# Nanobody design against a putative Vibrio quinol monooxygenase

Target, a putative quinol monooxygenase from Vibrio: MSNINIIATLHTSAFSKESVRTAMKTVESLSRLEDGCIKYDLYEISEEFKGLPSTGGDFLVIETWKDQESLDRHAKSEHFLNLVSKFNEEELKITVQIINKLK

Starting nanobody, numbered sequentially along the chain: EVQLAESGGGLVEPGGSLRLSCAASGRVSGIAWMGWGRQAPGKQRELVATIFIDGEILYVDSVKGRFTISRDNAKNTVYLQMNSLKPEDTAVYYCNALYEIPPGTYGVSWGQGTQVTVSS

The two are predicted to dock like this:
Amino acid sequence: MSNINIIATLHTSAFSKESVRTAMKTVESLSRLEDGCIKYDLYEISEEFKGLPSTGGDFLVIETWKDQESLDRHAKSEHFLNLVSKFNEEELKITVQIINKLK
Amino acid sequence: EVQLAESGGGLVEPGGSLRLSCAASGRVSGIAWMGWGRQAPGKQRELVATIFIDGEILYVDSVKGRFTISRDNAKNTVYLQMNSLKPEDTAVYYCNALYEIPPGTYGVSWGQGTQVTVSS
Repeated sequence: MSNINIIATLHTSAFSKESVRTAMKTVESLSRLEDGCIKYDLYEISEEFKGLPSTGGDFLVIETWKDQESLDRHAKSEHFLNLVSKFNEEELKITVQIINKLK
Repeated sequence: EVQLAESGGGLVEPGGSLRLSCAASGRVSGIAWMGWGRQAPGKQRELVATIFIDGEILYVDSVKGRFTISRDNAKNTVYLQMNSLKPEDTAVYYCNALYEIPPGTYGVSWGQGTQVTVSS
């Protein structure tokens, strides 16, 4: 399997959350237009768990890229740089995990 | 943490040139890219230029051909050479860096900013 699957978790502050939401909707739309983007879906992490506490993060992106080259182009894209250049590390942190389907 | 210190701002007439410097300190080994943003009065902060660890460079369209970003051999300092300056370039210029905090988690550090004013 040559595809790269990613979970990106966005951590925001109380003051930045709505600004990050707005910026990420733009990034979602532009990322889906990139050559080699198979999936780029933005989610808000629910704070409500019956009997369980929330474990962290405010938004999550589920991504699938055709190959490493496509992912590298995304990480250097103007729309991704615009996103990360609007916020400092107290306003936005992004945790990235590469995931593989279990066989 | 990564700390960034800008210098080189000032007052310059239209058509003039300035060179900004940004020195990084702290945990610099985790830096993925460094660059410059700017904020004009009453406007949102915008991207200007980025230099990636592998040497690739991105400029926004409004500065292409006029601004040059570079990095010295020590890799802790980036420069922004600004030529053919216009009144529209007036802004506070901020150095920024994307860095890895723990493995897999990224954030952007910003400097305090340096004022660039282009007027006659």

The structures and the effects of all mutations come from computational prediction, not from measurement.

## Design 1

What does W33V/T50W, in CDR1 and CDR2, do to the starting nanobody?

Prediction: It is expected to reduce affinity sharply, so the starting sequence remains the current lead. Nanobody W33 rests on L81 and V84 of a target helix, and T50 also touches L81. The mutant has no reliably modelled binding pose. Shrinking one side chain while enlarging the other may spoil the fit around this helix.

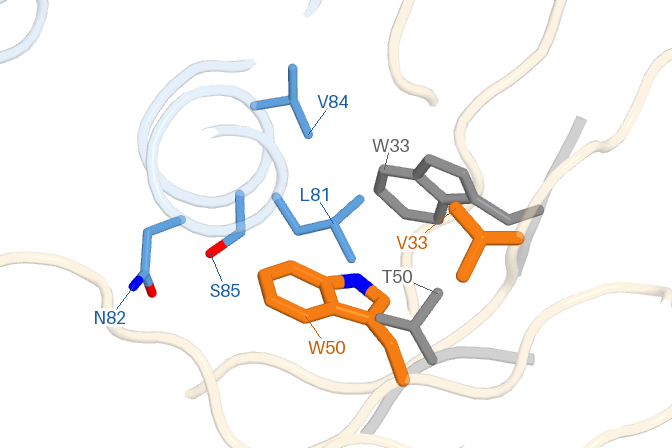
W33V and T50W near target L81, N82, V84 and S85, with old side chains gray, new ones orange and target residues blue. In every panel, a dashed line is a polar contact in that particular model; the discussion ignores those that don't recur across predictions.

## Design 2

How does the nanobody fare with D54E in CDR2 and T105I in CDR3?

Prediction: This design is expected to be a much weaker binder and is dropped. The longer E54 loses the salt bridge that D54 makes with target K76. Isoleucine lacks the hydroxyl of T105, and both the hydrogen bond to target T95 and the packing on K93 disappear. Nanobody I101 also leaves target K93. Either mutation could be responsible.

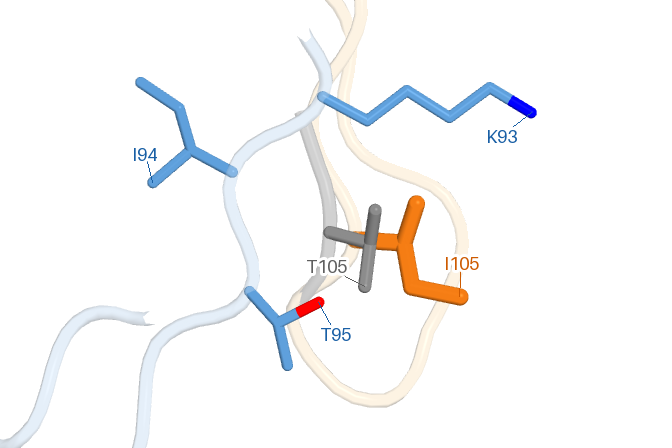
T105I beside target K93, I94 and T95.

## Design 3

What follows from F52D alone, in CDR2?

Prediction: The calculation strongly disfavors it, and F52 stays. The phenylalanine ring lies against target K76 and L81, whereas the aspartate mutant finds no dependable pose. A small, charged side chain probably cannot replace the nonpolar cover that the ring gives the leucine and the lysine's hydrocarbon stem.

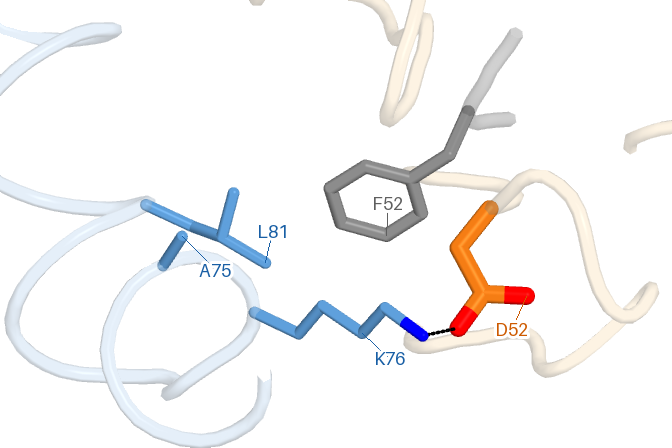
F52D with target A75, K76 and L81.

## Design 4

What is the effect of V108K in CDR3?

Prediction: Affinity is expected to fall steeply, so the mutation is discarded. Like valine, K108 touches target V84, and it adds hydrogen bonds to the backbone of target F87 and L92. Nanobody R45 also gains a salt bridge with target E91. However, nanobody I101 and T105 come off target K93, and G104 loses its backbone bond to target V96. Fitting the long lysine seems to pull CDR3 away from the target strand.

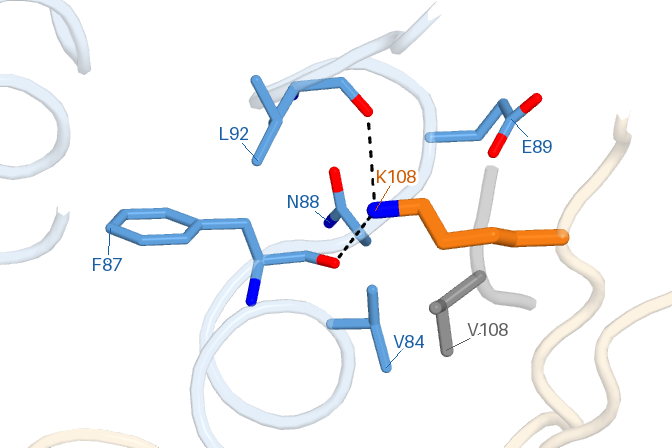
V108K among target V84, F87, N88, E89 and L92.

## Design 5

How does G107N, also in CDR3, compare with the current lead?

Prediction: A weaker binder is expected, and G107 is retained. Neither residue does more than graze the target, but the nanobody's neighboring contacts suffer: I101 leaves target K93, T105 loses its hydrogen bond to target T95, and V108 loses its backbone bond to target E89. Glycine may permit a backbone shape that keeps them aligned.

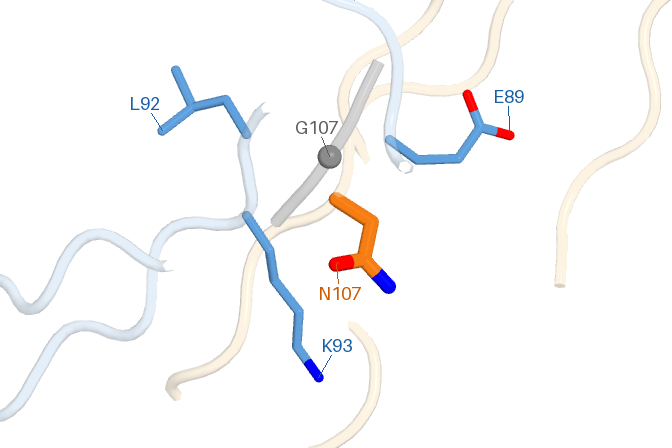
G107N near target E89, L92 and K93.

## Design 6

What happens when CDR2 carries F52L/L58F?

Prediction: The pair is heavily disfavored by the calculation and is not kept. Nanobody F58 touches target E78 and L81, just as leucine does. L52 still meets target K76 but no longer reaches L81. That lost packing may be the cost, and new contacts from framework R45 and L47 of the nanobody do not offset the pair's effect.

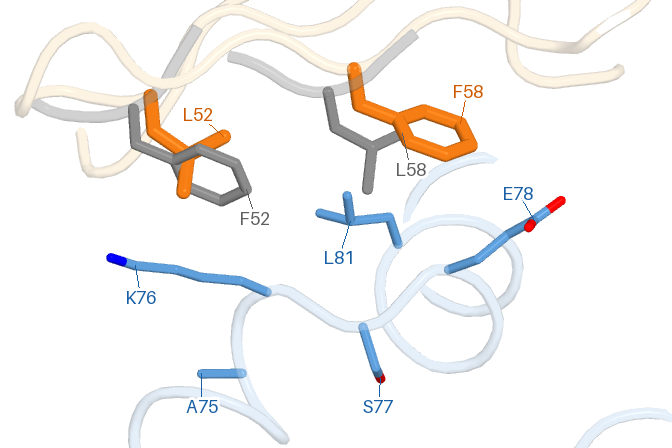
L58F and F52L with target A75, K76, S77, E78 and L81.

## Design 7

What does L98F in CDR3 do?

Prediction: It is expected to enhance affinity, and this design becomes the current lead. Nanobody L98 makes no lasting contact with the target, while F98 packs against target F80 and V84. The larger ring probably reaches a hydrophobic patch on the helix that leucine leaves uncovered.

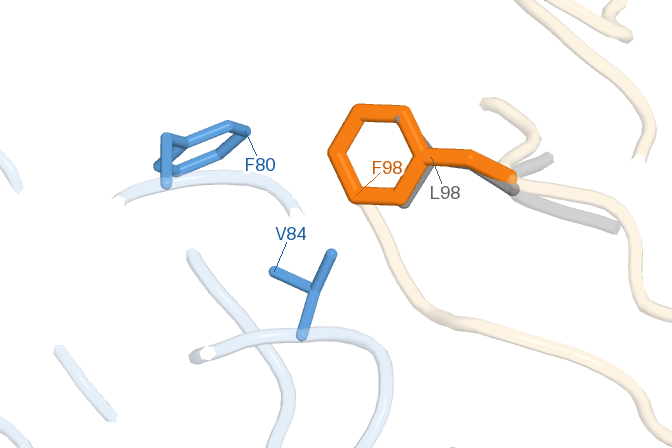
L98F beside target F80 and V84.

## Design 8

How does the current lead respond to F52Y in CDR2 with Y106L in CDR3?

Prediction: It is expected to become a far weaker binder, so neither mutation is adopted. No convincing pose emerges. In the current lead, F52 covers target K76 and L81, while Y106 rests on target V96 and pairs its backbone with I94. The added hydroxyl at 52, the missing ring at 106, or both may be at fault.

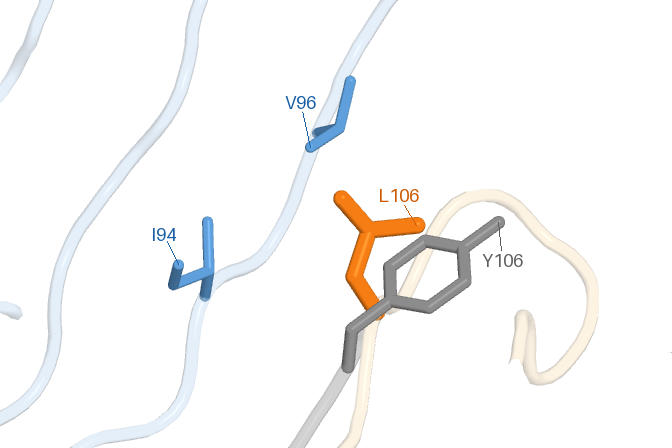
Y106L near target I94 and V96.

## Design 9

What comes of P102R/V108T in CDR3?

Prediction: The calculation favors this pair, and both mutations join the current lead. Nanobody T108 keeps the backbone bond to target E89 and replaces valine's packing on target V84 with a hydrogen bond to that residue's backbone. Threonine thus offers a polar group in a valine-like shape. Position 102 has no persistent contact either way, but R102 could influence the loop, so the gain cannot be assigned to T108 alone.

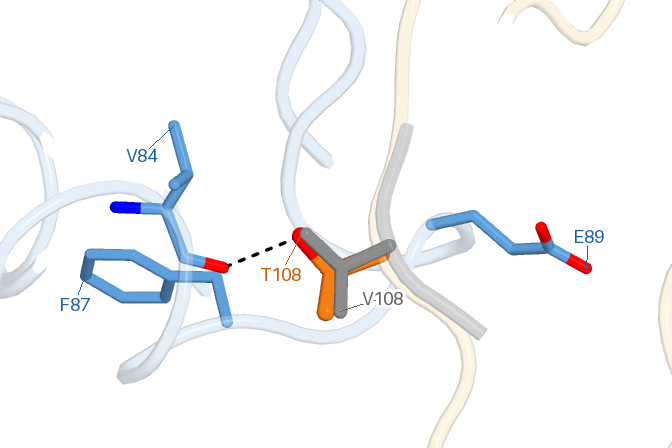
V108T with target V84, F87 and E89.

## Design 10

What is the result of combining F52D in CDR2 with T108L in CDR3?

Prediction: A large drop in affinity is expected, and the current lead stands. Nanobody D52 forms a salt bridge with target K76 but gives up the ring's packing. L108 touches target S85 and keeps the backbone bond to E89, yet loses the hydrogen bond to V84. Since F52D is strongly disfavored by itself, this design says little about leucine at 108.

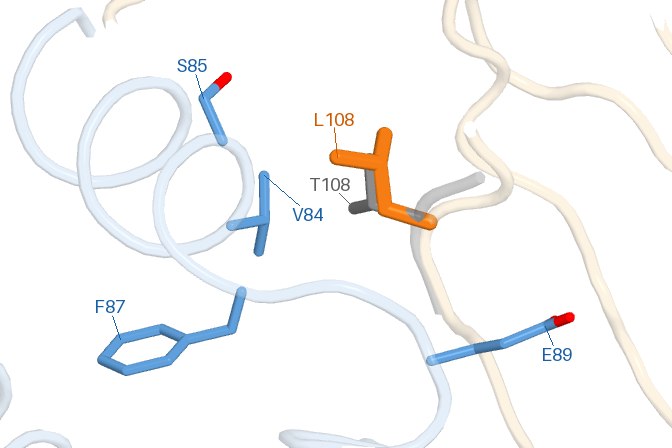
T108L among target V84, S85, F87 and E89.

## Design 11

How does Y99L in CDR3 affect the nanobody?

Prediction: Expected affinity is about the same, and Y99 stays. The tyrosine packs against target E89 and hydrogen bonds to it, whereas leucine has no steady contact. This interaction with the target's loop appears dispensable.

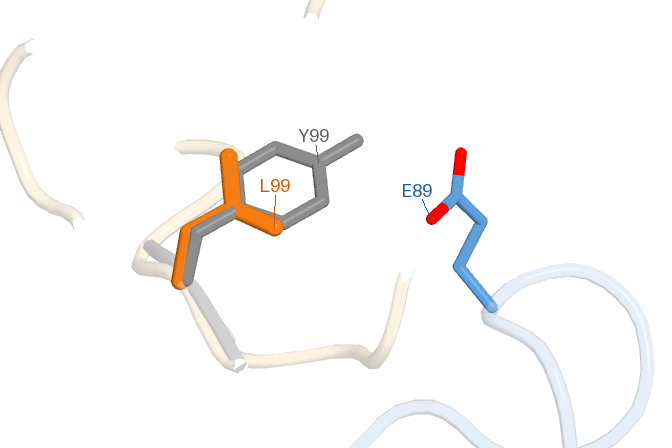
Y99L near target E89.

## Design 12

What do F52I in CDR2 and G104L in CDR3 do together?

Prediction: They are expected to make a weaker binder and are set aside. Nanobody L104 preserves the backbone bond to target V96. I52 touches target K76 but not L81, and nanobody L47 also loses target L81 and N82. Thinner packing around the helix is a plausible cause, though the two mutations are not separated here.

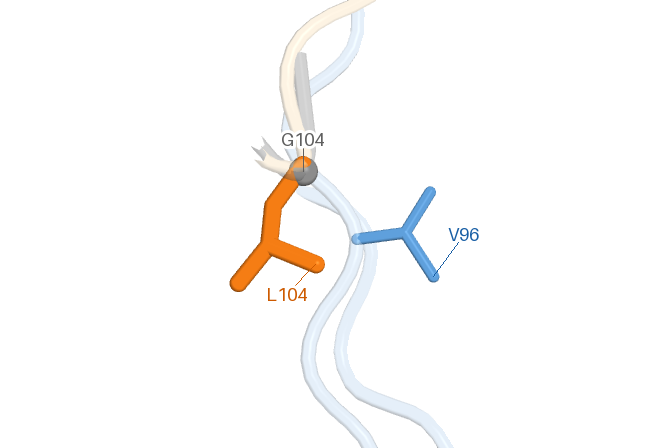
G104L beside target V96.

## Design 13

How does F52D in CDR2 fare alongside T105K in CDR3?

Prediction: The calculation disfavors this design by a wide margin, leaving the current lead in place. Nanobody D52 again trades packing for a salt bridge with target K76. K105 still lies against target K93, bringing like charges together, and loses the hydrogen bond to T95. F52D could account for the result by itself, so the lysine's share is uncertain.

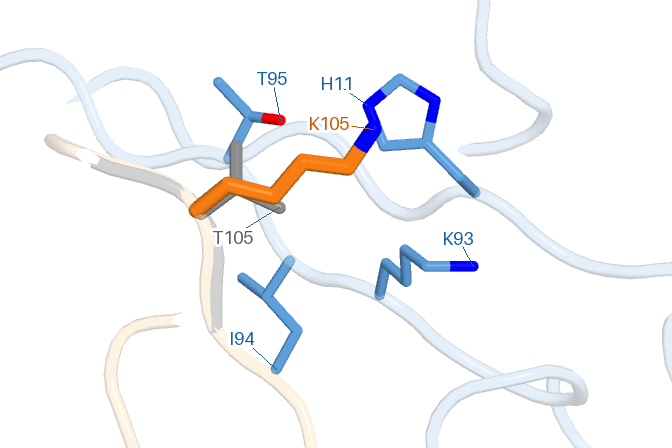
T105K with target H11, K93, I94 and T95.

## Design 14

What is the effect of Y99H in CDR3?

Prediction: The calculation is essentially indifferent, so the current lead keeps Y99. Histidine retains a hydrogen bond to target E89 without tyrosine's packing, and nanobody I101 and S109 pick up contacts with the same glutamate. Together with Y99L, this suggests that rearranging contacts at target E89 through position 99 matters little.

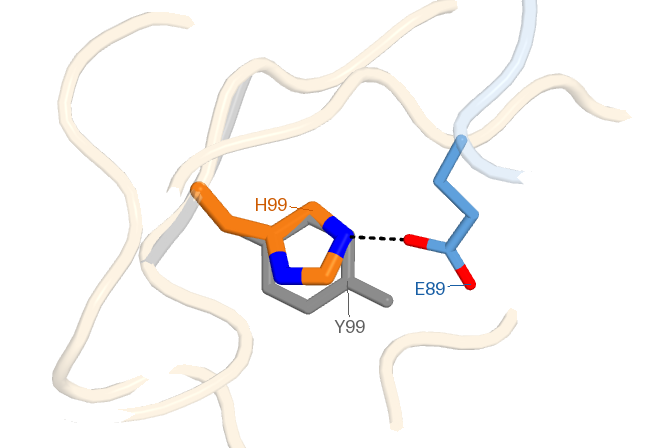
Y99H near target E89.

## Design 15

What happens with F98Y/Y106F in CDR3?

Prediction: This design is expected to bind about as well as the current lead and is not carried forward. Nanobody Y98 still packs on target F80 and V84. F106 keeps both the packing on target V96 and the backbone bond to I94. The rings seem to matter more than their hydroxyls, although opposing effects could cancel.

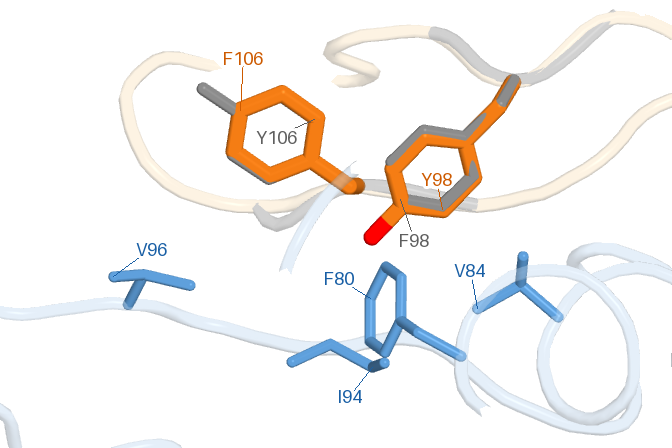
Y106F and F98Y with target F80, V84, I94 and V96.

## Design 16

What follows from W33H in CDR1 with Y106F in CDR3?

Prediction: A stronger binder is expected, and it takes over as the current lead with both mutations. The smaller H33 stays on target L81 but releases V84, while F106 maintains the tyrosine's contacts. Nanobody W110 regains a hydrogen bond to the backbone of target F87, and L58 returns to target E78. The contacts do not clearly explain the gain. Design 15 points tentatively toward H33, but neither mutation is tested alone.

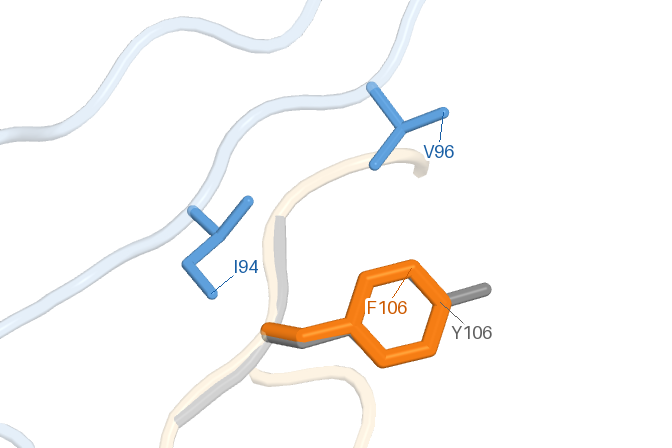
Y106F beside target I94 and V96.

## Design 17

How does the current lead fare with F52L in CDR2 and F106E in CDR3?

Prediction: The pair is expected to reduce affinity greatly and is rejected. The mutant cannot be placed on the target with confidence. It lacks both the ring that covers target K76 and L81 and the ring on target V96, where a charged glutamate is probably a poor match. Either loss may contribute.

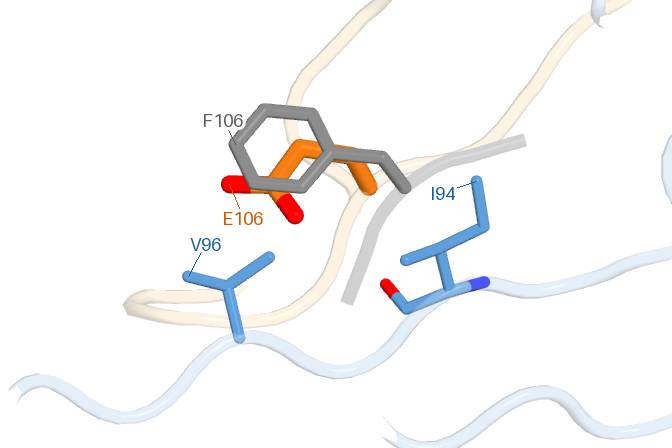
F106E near target I94 and V96, with the variant laid onto the earlier design's pose.

## Design 18

What does F98W in CDR3 do?

Prediction: Little change in affinity is expected, and F98 remains. Tryptophan keeps the contacts with target F80 and V84 and extends to I94, but nanobody F106 loses its packing on target V96. The larger ring may simply exchange one hydrophobic contact for another.

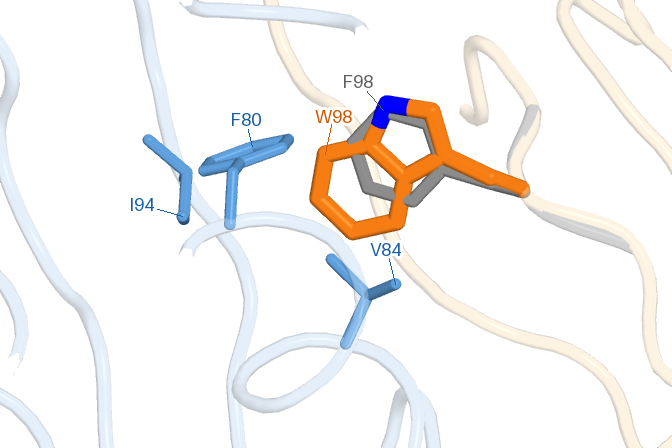
F98W among target F80, V84 and I94.

## Design 19

How does G104Q in CDR3 compare with the current lead?

Prediction: It is neither favored nor disfavored by the calculation, so G104 stays. Glutamine preserves the backbone pairing with target V96 and adds a hydrogen bond to that residue's backbone, to no evident benefit. The pairing also survives in the design carrying G104L, so it does not seem to require glycine.

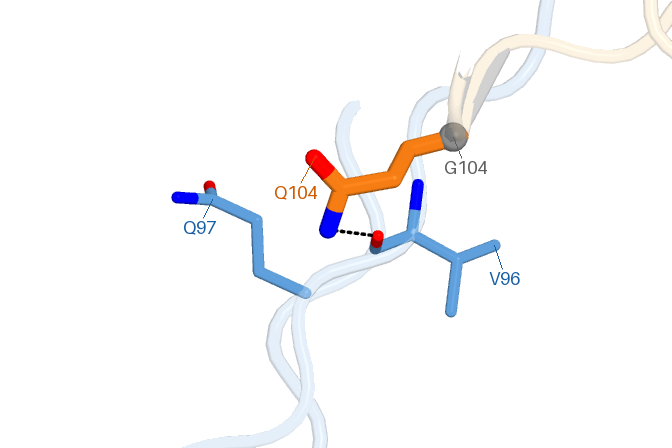
G104Q beside target V96 and Q97.

## What this target wants from a binder

The best design is Design 16, which carries W33H/L98F/P102R/Y106F/V108T. Its interface is modelled with confidence, and it is expected to be a much stronger binder than the starting nanobody.

Final sequence: EVQLAESGGGLVEPGGSLRLSCAASGRVSGIAHMGWGRQAPGKQRELVATIFIDGEILYVDSVKGRFTISRDNAKNTVYLQMNSLKPEDTAVYYCNAFYEIRPGTFGTSWGQGTQVTVSS

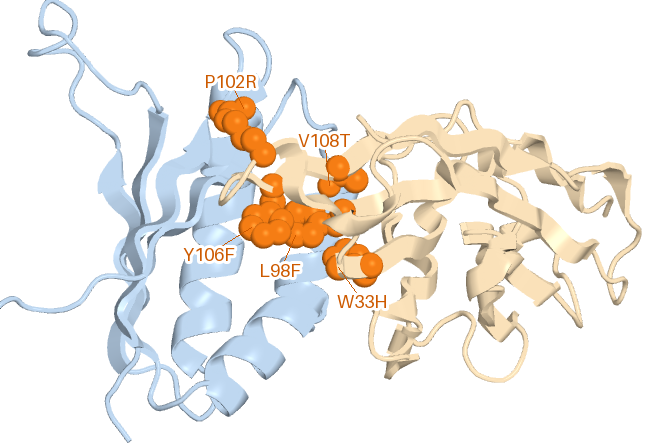
The whole final complex, with the target pale blue, the nanobody pale orange and the side chains that differ from the start as orange spheres.

On the target helix, the predictions favor hydrophobic cover. Nanobody H33, L47, T50, F52 and L58 surround target L81, and every design that replaces F52 is disfavored, although only F52D is tested alone. Nanobody D54 and E56 supply negative charge for target K76. Target F80 and V84 are best met by an aromatic ring at nanobody position 98, with no apparent advantage beyond phenylalanine.

Along the target's following loop and strand, the predictions favor intact backbone pairing, from nanobody 104, 106 and 108 to target V96, I94 and E89, respectively. The favored designs have T105 bonded to target T95, an aromatic ring at 106, glycine at 107 and a small branched residue at 108, threonine in the best design. Nanobody W110 rests on target S85 and N88, while positions 99 and 104 tolerate some variation.

The predictions argue against trading the F52 ring for a charge, placing lysine at nanobody 108 or asparagine at 107, and accepting extra polar contacts that loosen CDR3 from the target strand.